# Binding a mixed acidic and apolar face on a DUF2283 domain

The target is a DUF2283 domain-containing protein from Streptomyces. Its chosen face sets two chemical problems at once. Its loops carry acidic side chains, which call for positive charge or hydrogen bonds, while its strands present apolar and aromatic surface, which calls for well-fitted, greasy side chains. A binder must satisfy both without burying a charge that has no partner. The binder here is an antibody Fv, with a heavy chain (HC) and a light chain (LC). Every structure and every verdict on binding below is computed, not measured in a laboratory.

Target sequence: MPQYVVTYDTGESQRIDAARVDYGPEDCVFTFYGEDGKGVAWVSISETRSVVLASALNSARATQVIR

Starting binder, HC then LC: VH: QVQLVQSGAEVKKPGSSVKVSCKASGGSISRHAVSWVRQAPGQGLEWMGWILHKFGIINYAQKFQGRVIITADESSNTAYMELNSLKSEDTAVYYCAKYQSSSSSPNYRPPGPITVIWGQGTMVTVSS VL: DIVLTQTPLSLPVSLGDQASISCRSSQSVLKSNGNTYLHWYLQKPGQSPKLLIYKVSNRASGVPDRFSGSGSGTDFTLKISRVEAEDLGVYFCSQGLEDPPVTFGAGTKLELK

Predicted starting complex, target first:
Amino acid sequence: MPQYVVTYDTGESQRIDAARVDYGPEDCVFTFYGEDGKGVAWVSISETRSVVLASALNSARATQVIR
Amino acid sequence: QVQLVQSGAEVKKPGSSVKVSCKASGGSISRHAVSWVRQAPGQGLEWMGWILHKFGIINYAQKFQGRVIITADESSNTAYMELNSLKSEDTAVYYCAKYQSSSSSPNYRPPGPITVIWGQGTMVTVSS
Amino acid sequence: DIVLTQTPLSLPVSLGDQASISCRSSQSVLKSNGNTYLHWYLQKPGQSPKLLIYKVSNRASGVPDRFSGSGSGTDFTLKISRVEAEDLGVYFCSQGLEDPPVTFGAGTKLELK
């Protein structure tokens, strides 16, 4: 299962194991889904600097995961 | 107390452009979805597009694709909507609306209540 | 695009009456996350729209409990248990920011007889 690294505006980071992530503009959160399709984590969009796959962090090509 | 303050009324000629501003007096314009909606006199609401500037996400209504440009400036905490090639049918009040949640940093709980703040509206009149 | 059909388009009332406004969608507005992003707004004369009810049945902050929303699938209802003078104006349902394009009902004008 993929691991995402969420970096907050404070500079703190958190790792989240999830199959995918979507954003919800009305709810103002990133929603992380497990392999069963149920939400496993919800992270405030307004406080988040970036969301990237952990496998991409050791590369100059690291990219933000946003739909 | 978050408020959205829009630029003043404008009178435009057909074929010209208008750029309406929407300044937030609190909270971040760039960190929340900002939607643009218009209302022709005596008519209903028509969605034009929305932006989530911090993450570079923009969606335009198909009707306005190619004529509308929605942008934001983080340093001035202001969103903009520019409509080009104006026609008389574009005469309307133009609104910005900003979405925000009361939830802060919950990791394992679904989001809380939705809050939507609307600007006061900007009348744009297109006449020759 | 999802069409939202409101009925009635005009609703004359006396103060103190119960009022009921319908919004019917051309297809389901239920998202796979289990939420239904169907909202109700009130626009008073000369004012911008104000959120009354979000996600079918949840009252926005500061909205009196005489306002209630209900429904599922494609059929949604806004009720006002006892109409007051400040309730007059145009009510519309909306959907779609989570799944653009955003669409609105044509509105229901709540007005005195």

Residues are numbered sequentially along each chain. In the starting model, HC K54 and HC R31 form salt bridges with the target's D9, and LC K55 forms one with its D27. HC F55 sits among the target's F30, I45 and I66, while HC P110 and P111 lie against its W42. Each candidate changes two residues of the working design, the best so far.

## CDR-L3 and CDR-L1 at the acidic loop

The first candidate combines HC S104N with LC L97N. HC S104, in CDR-H3, only skims the target's E47. LC L97, in CDR-L3, lies against P25 and E26 and makes a hydrogen bond from its backbone to E26. With both swaps, predicted binding deteriorates versus the working design, which stays unchanged. HC N104 still only skims E47. LC N97 shifts to G24, and its side chain now bonds to the backbone of E26. The neighbouring HC S105 loses its backbone bond to E47. A likely cost is the exchange of an apolar side chain for a polar one beside P25.

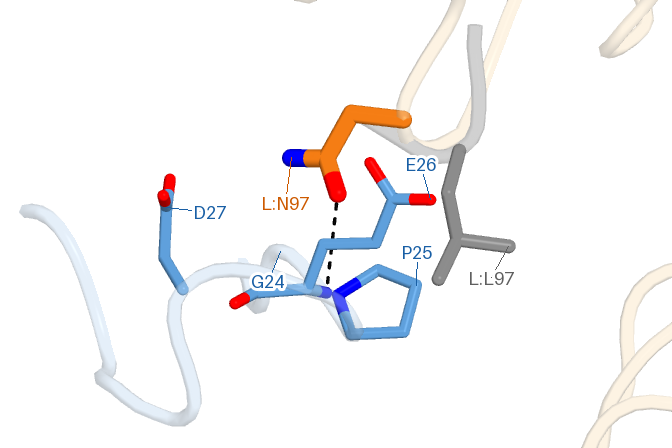
Close-up of LC L97N, with the old side chain gray, the new one orange and the target's G24, P25, E26 and D27 blue; the old binder is laid onto the new pose. In every panel, a dashed line is a polar contact in that particular model; the text goes by what most predictions agree on, which may be fewer bonds.

The next candidate pairs HC L52M with LC Y37Q. HC L52, in CDR-H2, rests on the target's I45; LC Y37, in CDR-L1, packs against D27 and hydrogen-bonds to it. Owing to the two swaps, the modelled complex weakens greatly, and neither is kept. The model cannot place M52 or Q37 reliably, so there are no new contacts to read. Glutamine does lack the aromatic ring of tyrosine, which may matter at D27.

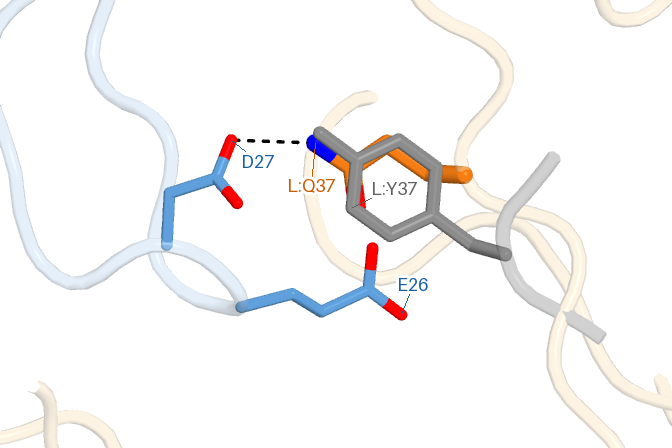
Close-up of LC Y37Q near the target's E26 and D27.

## CDR-H3 and CDR-H1 over the strands

Here the swaps are HC S103Y and HC Y108N, both in CDR-H3. S103 just reaches the target's S44, while Y108 packs against A41. If the binder undergoes both, its complex with the target is predicted to form more readily, and both are carried forward. Y103 now covers V29 and W42, whereas N108 keeps only a marginal contact with V40 and W42. The new aromatic ring over apolar surface probably helps, though the share of each swap is unresolved.

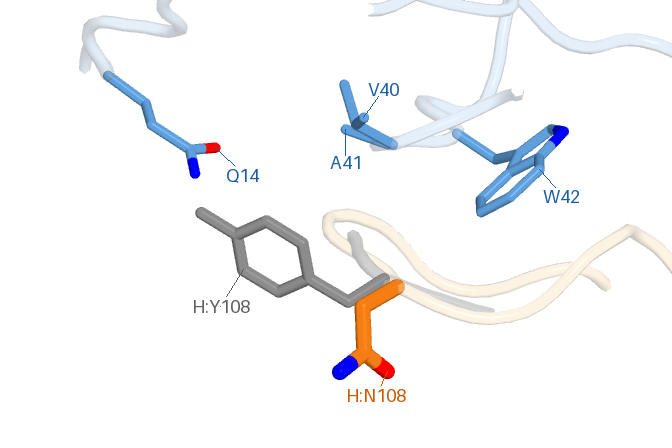
Close-up of HC Y108N near the target's Q14, V40, A41 and W42.

A further candidate brings in two glycines, HC R31G in CDR-H1 and HC P110G in CDR-H3. In the working design R31 packs against the target's S46, its starting salt bridge with D9 no longer modelled, and P110 packs against W42. With both swaps, predicted binding improves over the working design, which now takes them in. Yet contacts shrink: G31 merely borders I45 and S46, G110 merely borders W42, and HC P111 loses V29. The contacts therefore do not explain the gain.

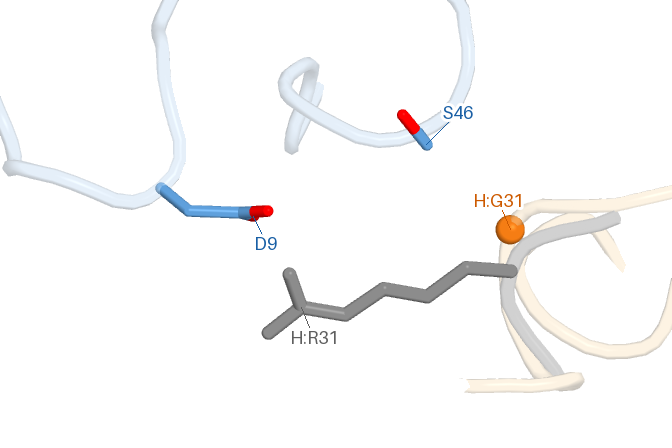
Close-up of HC R31G near the target's D9 and S46.

## CDR-L1 at D27, with the heavy-chain loops

The next pair is HC S105T and LC Y37F. S105 gives a backbone hydrogen bond to the target's E47, and Y37 both packs against D27 and hydrogen-bonds to it. Owing to these swaps, the modelled complex stays about as strong as before, so the working design stands. T105 turns to S44, packing there and bonding through its side chain to the backbone. F37 keeps its ring against E26 and D27. LC N33 gains a hydrogen bond to the target's Y33, but LC K55 loses its salt bridge with D27. The retained aromatic ring may make up for the missing hydroxyl.

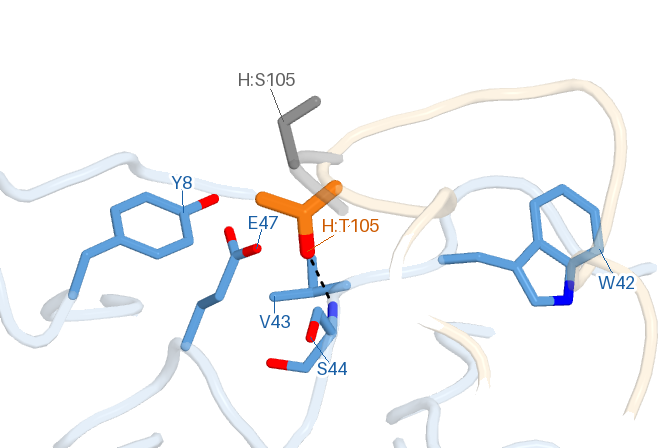
Close-up of HC S105T near the target's Y8, W42, V43, S44 and E47.

HC G31R, which restores the starting arginine, now joins LC Y37M. G31 merely borders the target's I45 and S46; Y37 has the D27 contacts just described. If the binder undergoes both swaps, its complex is predicted to form far less readily, and they are dropped. R31 regains the salt bridge with D9, and M37 still packs against D27 but without a hydrogen bond. Elsewhere HC H32 leaves S46 and HC I57 leaves Y23. Methionine offers neither ring nor hydroxyl, a plausible loss that the recovered salt bridge does not offset.

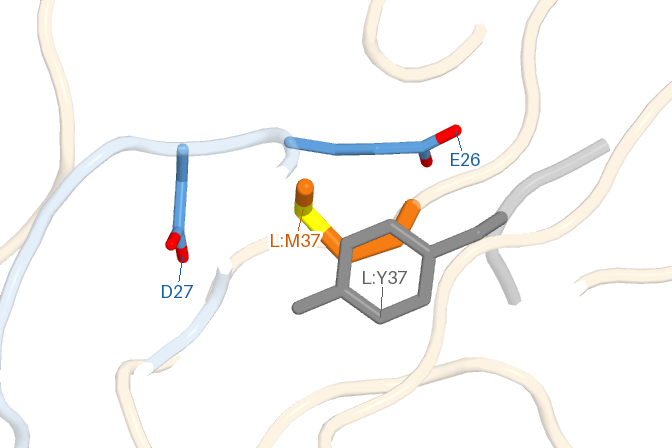
Close-up of LC Y37M near the target's E26 and D27.

Another candidate holds HC H32L, in CDR-H1, and HC Y103F, in CDR-H3. H32 packs against the target's S46, and Y103 now makes only light contact with V29. Predicted binding deteriorates sharply versus the working design, which is retained. L32 nevertheless reaches both C28 and S46, and F103 packs more fully against V29. Both swaps remove polar groups, but the contacts give no explanation for so large a drop.

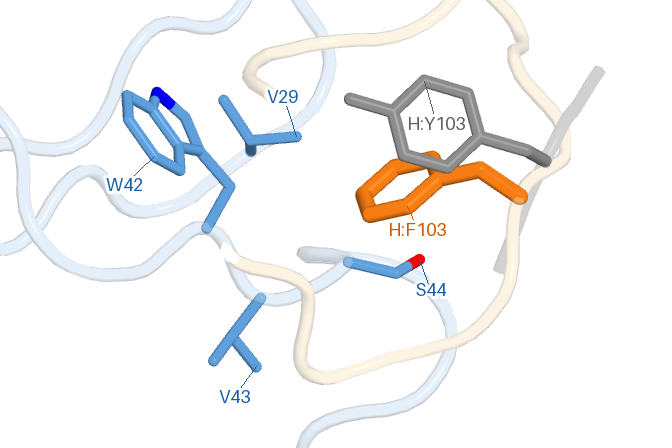
Close-up of HC Y103F near the target's V29, W42, V43 and S44.

HC S101Q and LC Y37H come next. S101, in CDR-H3, sits against the target's C28, and Y37 holds D27. Owing to these swaps, the modelled complex weakens greatly, and neither is adopted. Q101 still touches C28. H37 bonds to E26 instead and gives up D27, while LC N33 gains a bond to Y33. Histidine's smaller ring may fall short of the tyrosine's role, although Q101 could equally be at fault.

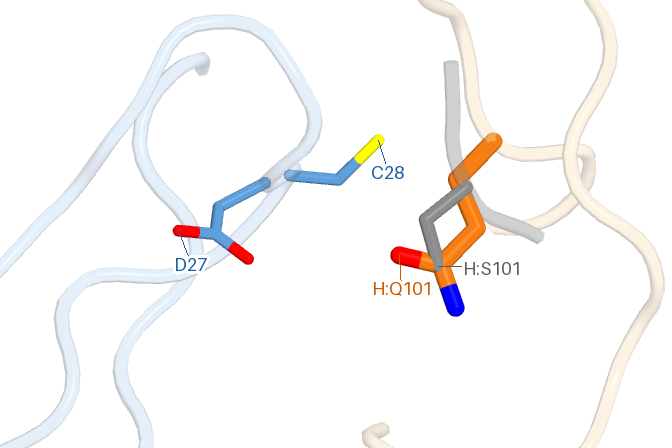
Close-up of HC S101Q near the target's D27 and C28.

## CDR-H1 and CDR-H2 against the strand face

Two phenylalanines make up this candidate, HC G31F and HC S101F. The residues they replace are small: G31 borders the target's I45 and S46, and S101 packs against C28. If the binder undergoes both swaps, its complex is predicted to form far less readily; the working design remains. Neither new ring is placed with confidence. Bulk where small residues sat is a reasonable suspect, at one position or both.

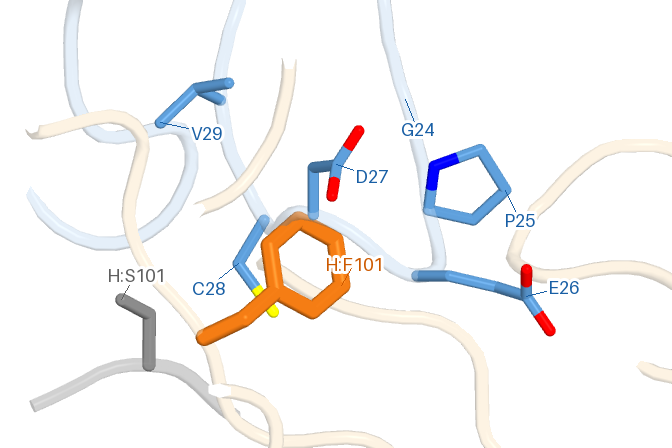
Close-up of HC S101F near the target's G24, P25, E26, D27, C28 and V29, with the variant laid onto the earlier design's pose.

The following candidate has HC H32T and HC F55G. H32 packs against the target's S46. F55, in CDR-H2, lies among F30, I45, T48, R49 and Q64. With both swaps, predicted binding deteriorates sharply versus the working design, and both are discarded. T32 moves to C28, while G55 holds no lasting contact. HC A33 also loses P25, and HC W50 loses Y23. Glycine has no side chain to fill the apolar site that phenylalanine occupied, probably a major part of the loss.

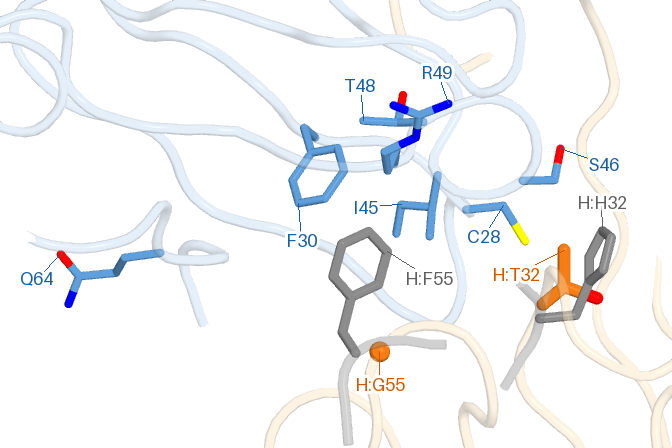
Close-up of HC F55G and HC H32T near the target's C28, F30, I45, S46, T48, R49 and Q64.

## CDR-H3 along the W42 strand

Attention returns to CDR-H3 with HC N107F and HC G110I. N107 pairs backbone to backbone with the target's W42, which G110 only borders. Owing to these swaps, the modelled complex remains about as strong as before, and the working design is kept. F107 gives up the backbone pairing but packs against Q14, I16 and A41. I110 still only borders W42, to whose backbone the side chain of HC N108 now bonds. The added apolar contact may balance the lost pairing.

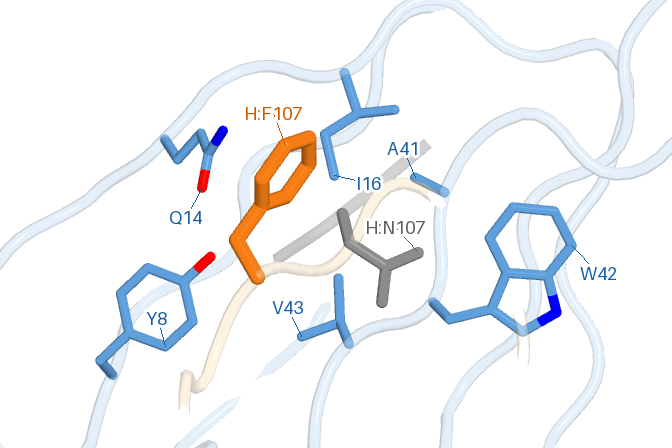
Close-up of HC N107F near the target's Y8, Q14, I16, A41, W42 and V43, with the old binder laid onto the new pose.

HC N107Y is next tried with LC E98T. N107 has its backbone pairing with W42. LC E98, in CDR-L3, packs against the target's G24, P25 and E26 and bonds to the backbone of E26, despite lying near the like charges of E26 and D27. If the binder undergoes both swaps, its complex is predicted to form about as readily, so neither is carried forward. Y107 packs against Q14, I16 and A41, and N108 takes over the backbone pairing with W42. T98 keeps hydrogen bonds to E26 but loses the packing. Relief from like-charge repulsion may offset that loss.

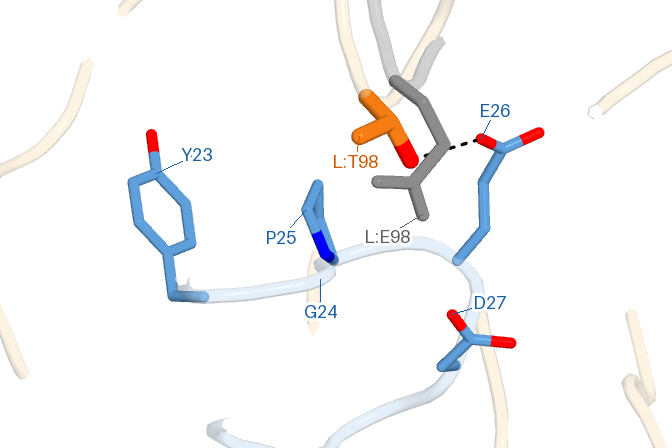
Close-up of LC E98T near the target's Y23, G24, P25, E26 and D27.

A gentler-looking pair is HC K54R, in CDR-H2, and HC N107T. K54 bridges to the target's D9 and bonds to the backbone of S46 and T48; N107 pairs with W42. With both swaps, predicted binding deteriorates versus the working design, which stands. Yet R54 repeats every contact of the lysine, and T107 keeps the pairing while also packing against W42. HC S105 even gains a side-chain bond to E47. The contacts do not account for the decline.

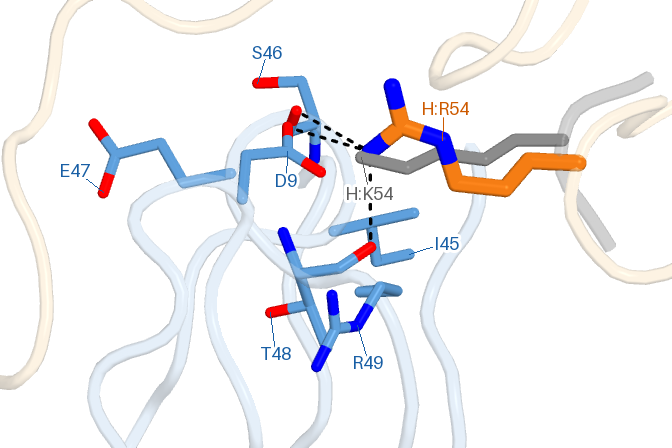
Close-up of HC K54R near the target's D9, I45, S46, E47, T48 and R49.

HC Y103M and HC N108F revisit two positions already changed. Y103 lightly touches the target's V29, and N108 borders V40 and W42. Owing to these swaps, the modelled complex holds at about its former strength, and the working design is left alone. M103 spreads over V29, W42, V43 and S44, and F108 packs against A41. However, HC W50 loses Y23, and HC F55 loses T48 and R49. Gains and losses may simply cancel.

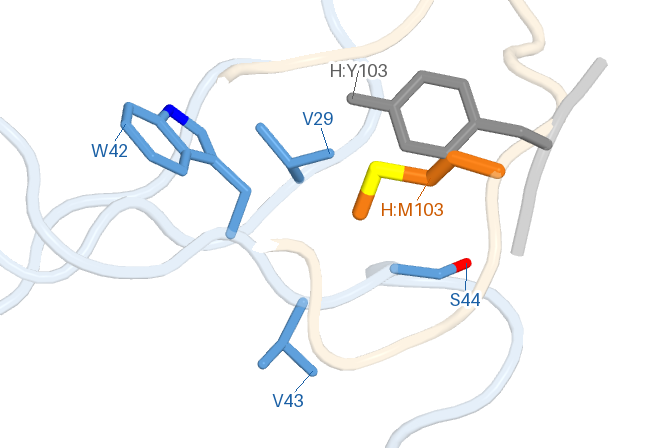
Close-up of HC Y103M near the target's V29, W42, V43 and S44.

## CDR-L3, CDR-H2 and CDR-L2

Two adjacent CDR-L3 residues change in LC L97I and LC E98L. L97 packs against the target's P25 and E26; E98 packs there too, reaches G24 and bonds to the backbone of E26. If the binder undergoes both swaps, its complex is predicted to form far less readily, and they are rejected. I97 retains only a backbone bond to E26. L98 packs against P25 and E26 and adds its own backbone bond. Isoleucine is as apolar as leucine but differently shaped, which may explain the lost packing at 97.

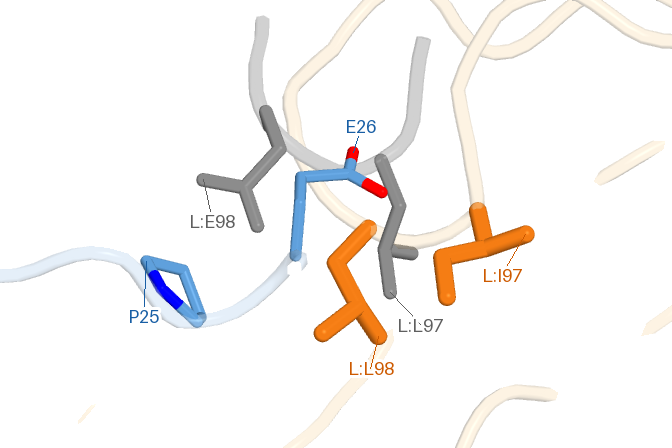
Close-up of LC E98L and LC L97I near the target's P25 and E26, with the old binder laid onto the new pose.

HC I57R then accompanies HC G110I. I57, in CDR-H2, packs against the target's Y23, while G110 borders W42. With both swaps, predicted binding deteriorates sharply versus the working design, which is unchanged. Neither new side chain is placed reliably. Since G110I was tolerated beside N107F, suspicion falls on R57, a charged residue where an apolar one met an aromatic ring.

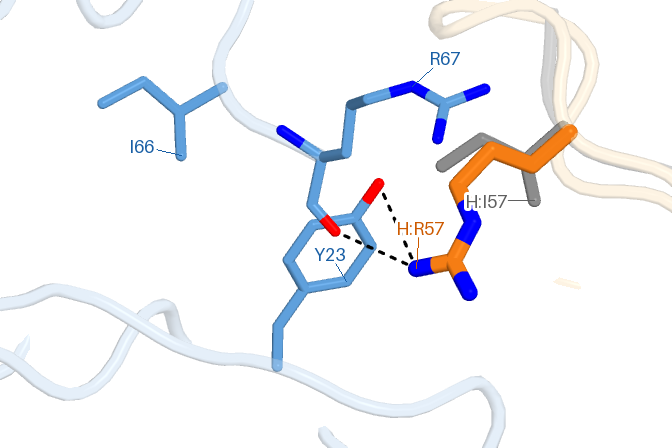
Close-up of HC I57R near the target's Y23, I66 and R67.

Finally, HC G31P is paired with LC K55D. G31 borders the target's I45 and S46, and K55, in CDR-L2, forms a salt bridge with D27. Owing to these swaps, the modelled complex weakens greatly, and both are refused. Neither P31 nor D55 has a dependable position. Placing aspartate where lysine faced D27 turns attraction into repulsion, a likely contributor.

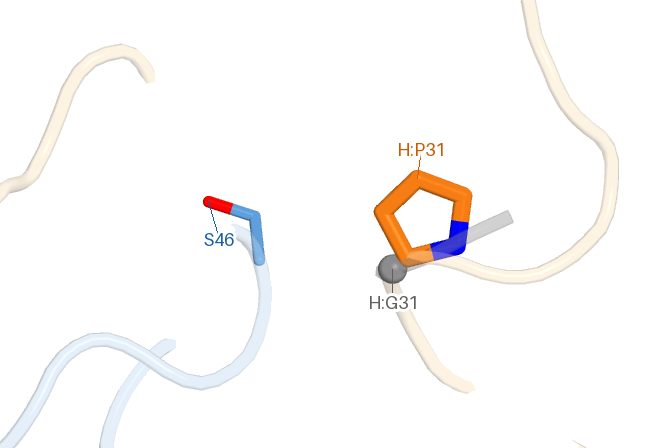
Close-up of HC G31P near the target's S46.

## The assembled interface

The best design is therefore the start plus HC R31G, S103Y, Y108N and P110G. It is predicted to bind far better than the start, though its modelled interface earns only moderate confidence, and whether it binds in reality is unknown.

Final binder, HC then LC: VH: QVQLVQSGAEVKKPGSSVKVSCKASGGSISGHAVSWVRQAPGQGLEWMGWILHKFGIINYAQKFQGRVIITADESSNTAYMELNSLKSEDTAVYYCAKYQSSYSSPNNRGPGPITVIWGQGTMVTVSS VL: DIVLTQTPLSLPVSLGDQASISCRSSQSVLKSNGNTYLHWYLQKPGQSPKLLIYKVSNRASGVPDRFSGSGSGTDFTLKISRVEAEDLGVYFCSQGLEDPPVTFGAGTKLELK

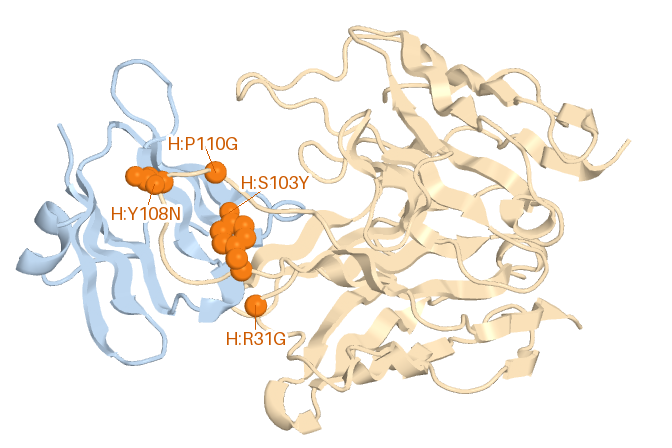
The whole final complex, with the target pale blue, the binder pale orange and the side chains that differ from the start as orange spheres.

## What this target wants from a binder

The predictions favor an apolar core from CDR-H2: HC F55 among the target's F30 and I45, L52 on I45, and I57 on Y23. Removing the ring at 55 or putting a charge at 57 is best avoided. Beside them, HC K54 answers D9; arginine makes the same contacts, but its candidate fared worse, for reasons unclear.

At the acidic loop, LC Y37 is best kept aromatic. Phenylalanine is tolerated, while the candidates with glutamine, methionine or histidine all fall far behind, each with a second swap that shares the doubt. LC L97 suits P25 as leucine, and both replacements coincide with losses. LC E98 is less demanding, since threonine is tolerated. LC K55 should not become acidic opposite D27, although its salt bridge can vanish from the model without a predicted penalty.

In CDR-H1 and CDR-H3, the predictions favor small residues at HC 31 and 101: glycine and serine outlast every larger alternative tried, though never in isolation. Regaining the D9 salt bridge through R31 is no sufficient reason to restore it. HC H32 also looks worth keeping, with the same caution. HC 103 favors a large side chain near V29 and W42, with tyrosine or methionine acceptable. HC 107, 108 and 110 allow more freedom, including bulky apolar residues in some combinations. More contacts alone do not guarantee stronger predicted binding here.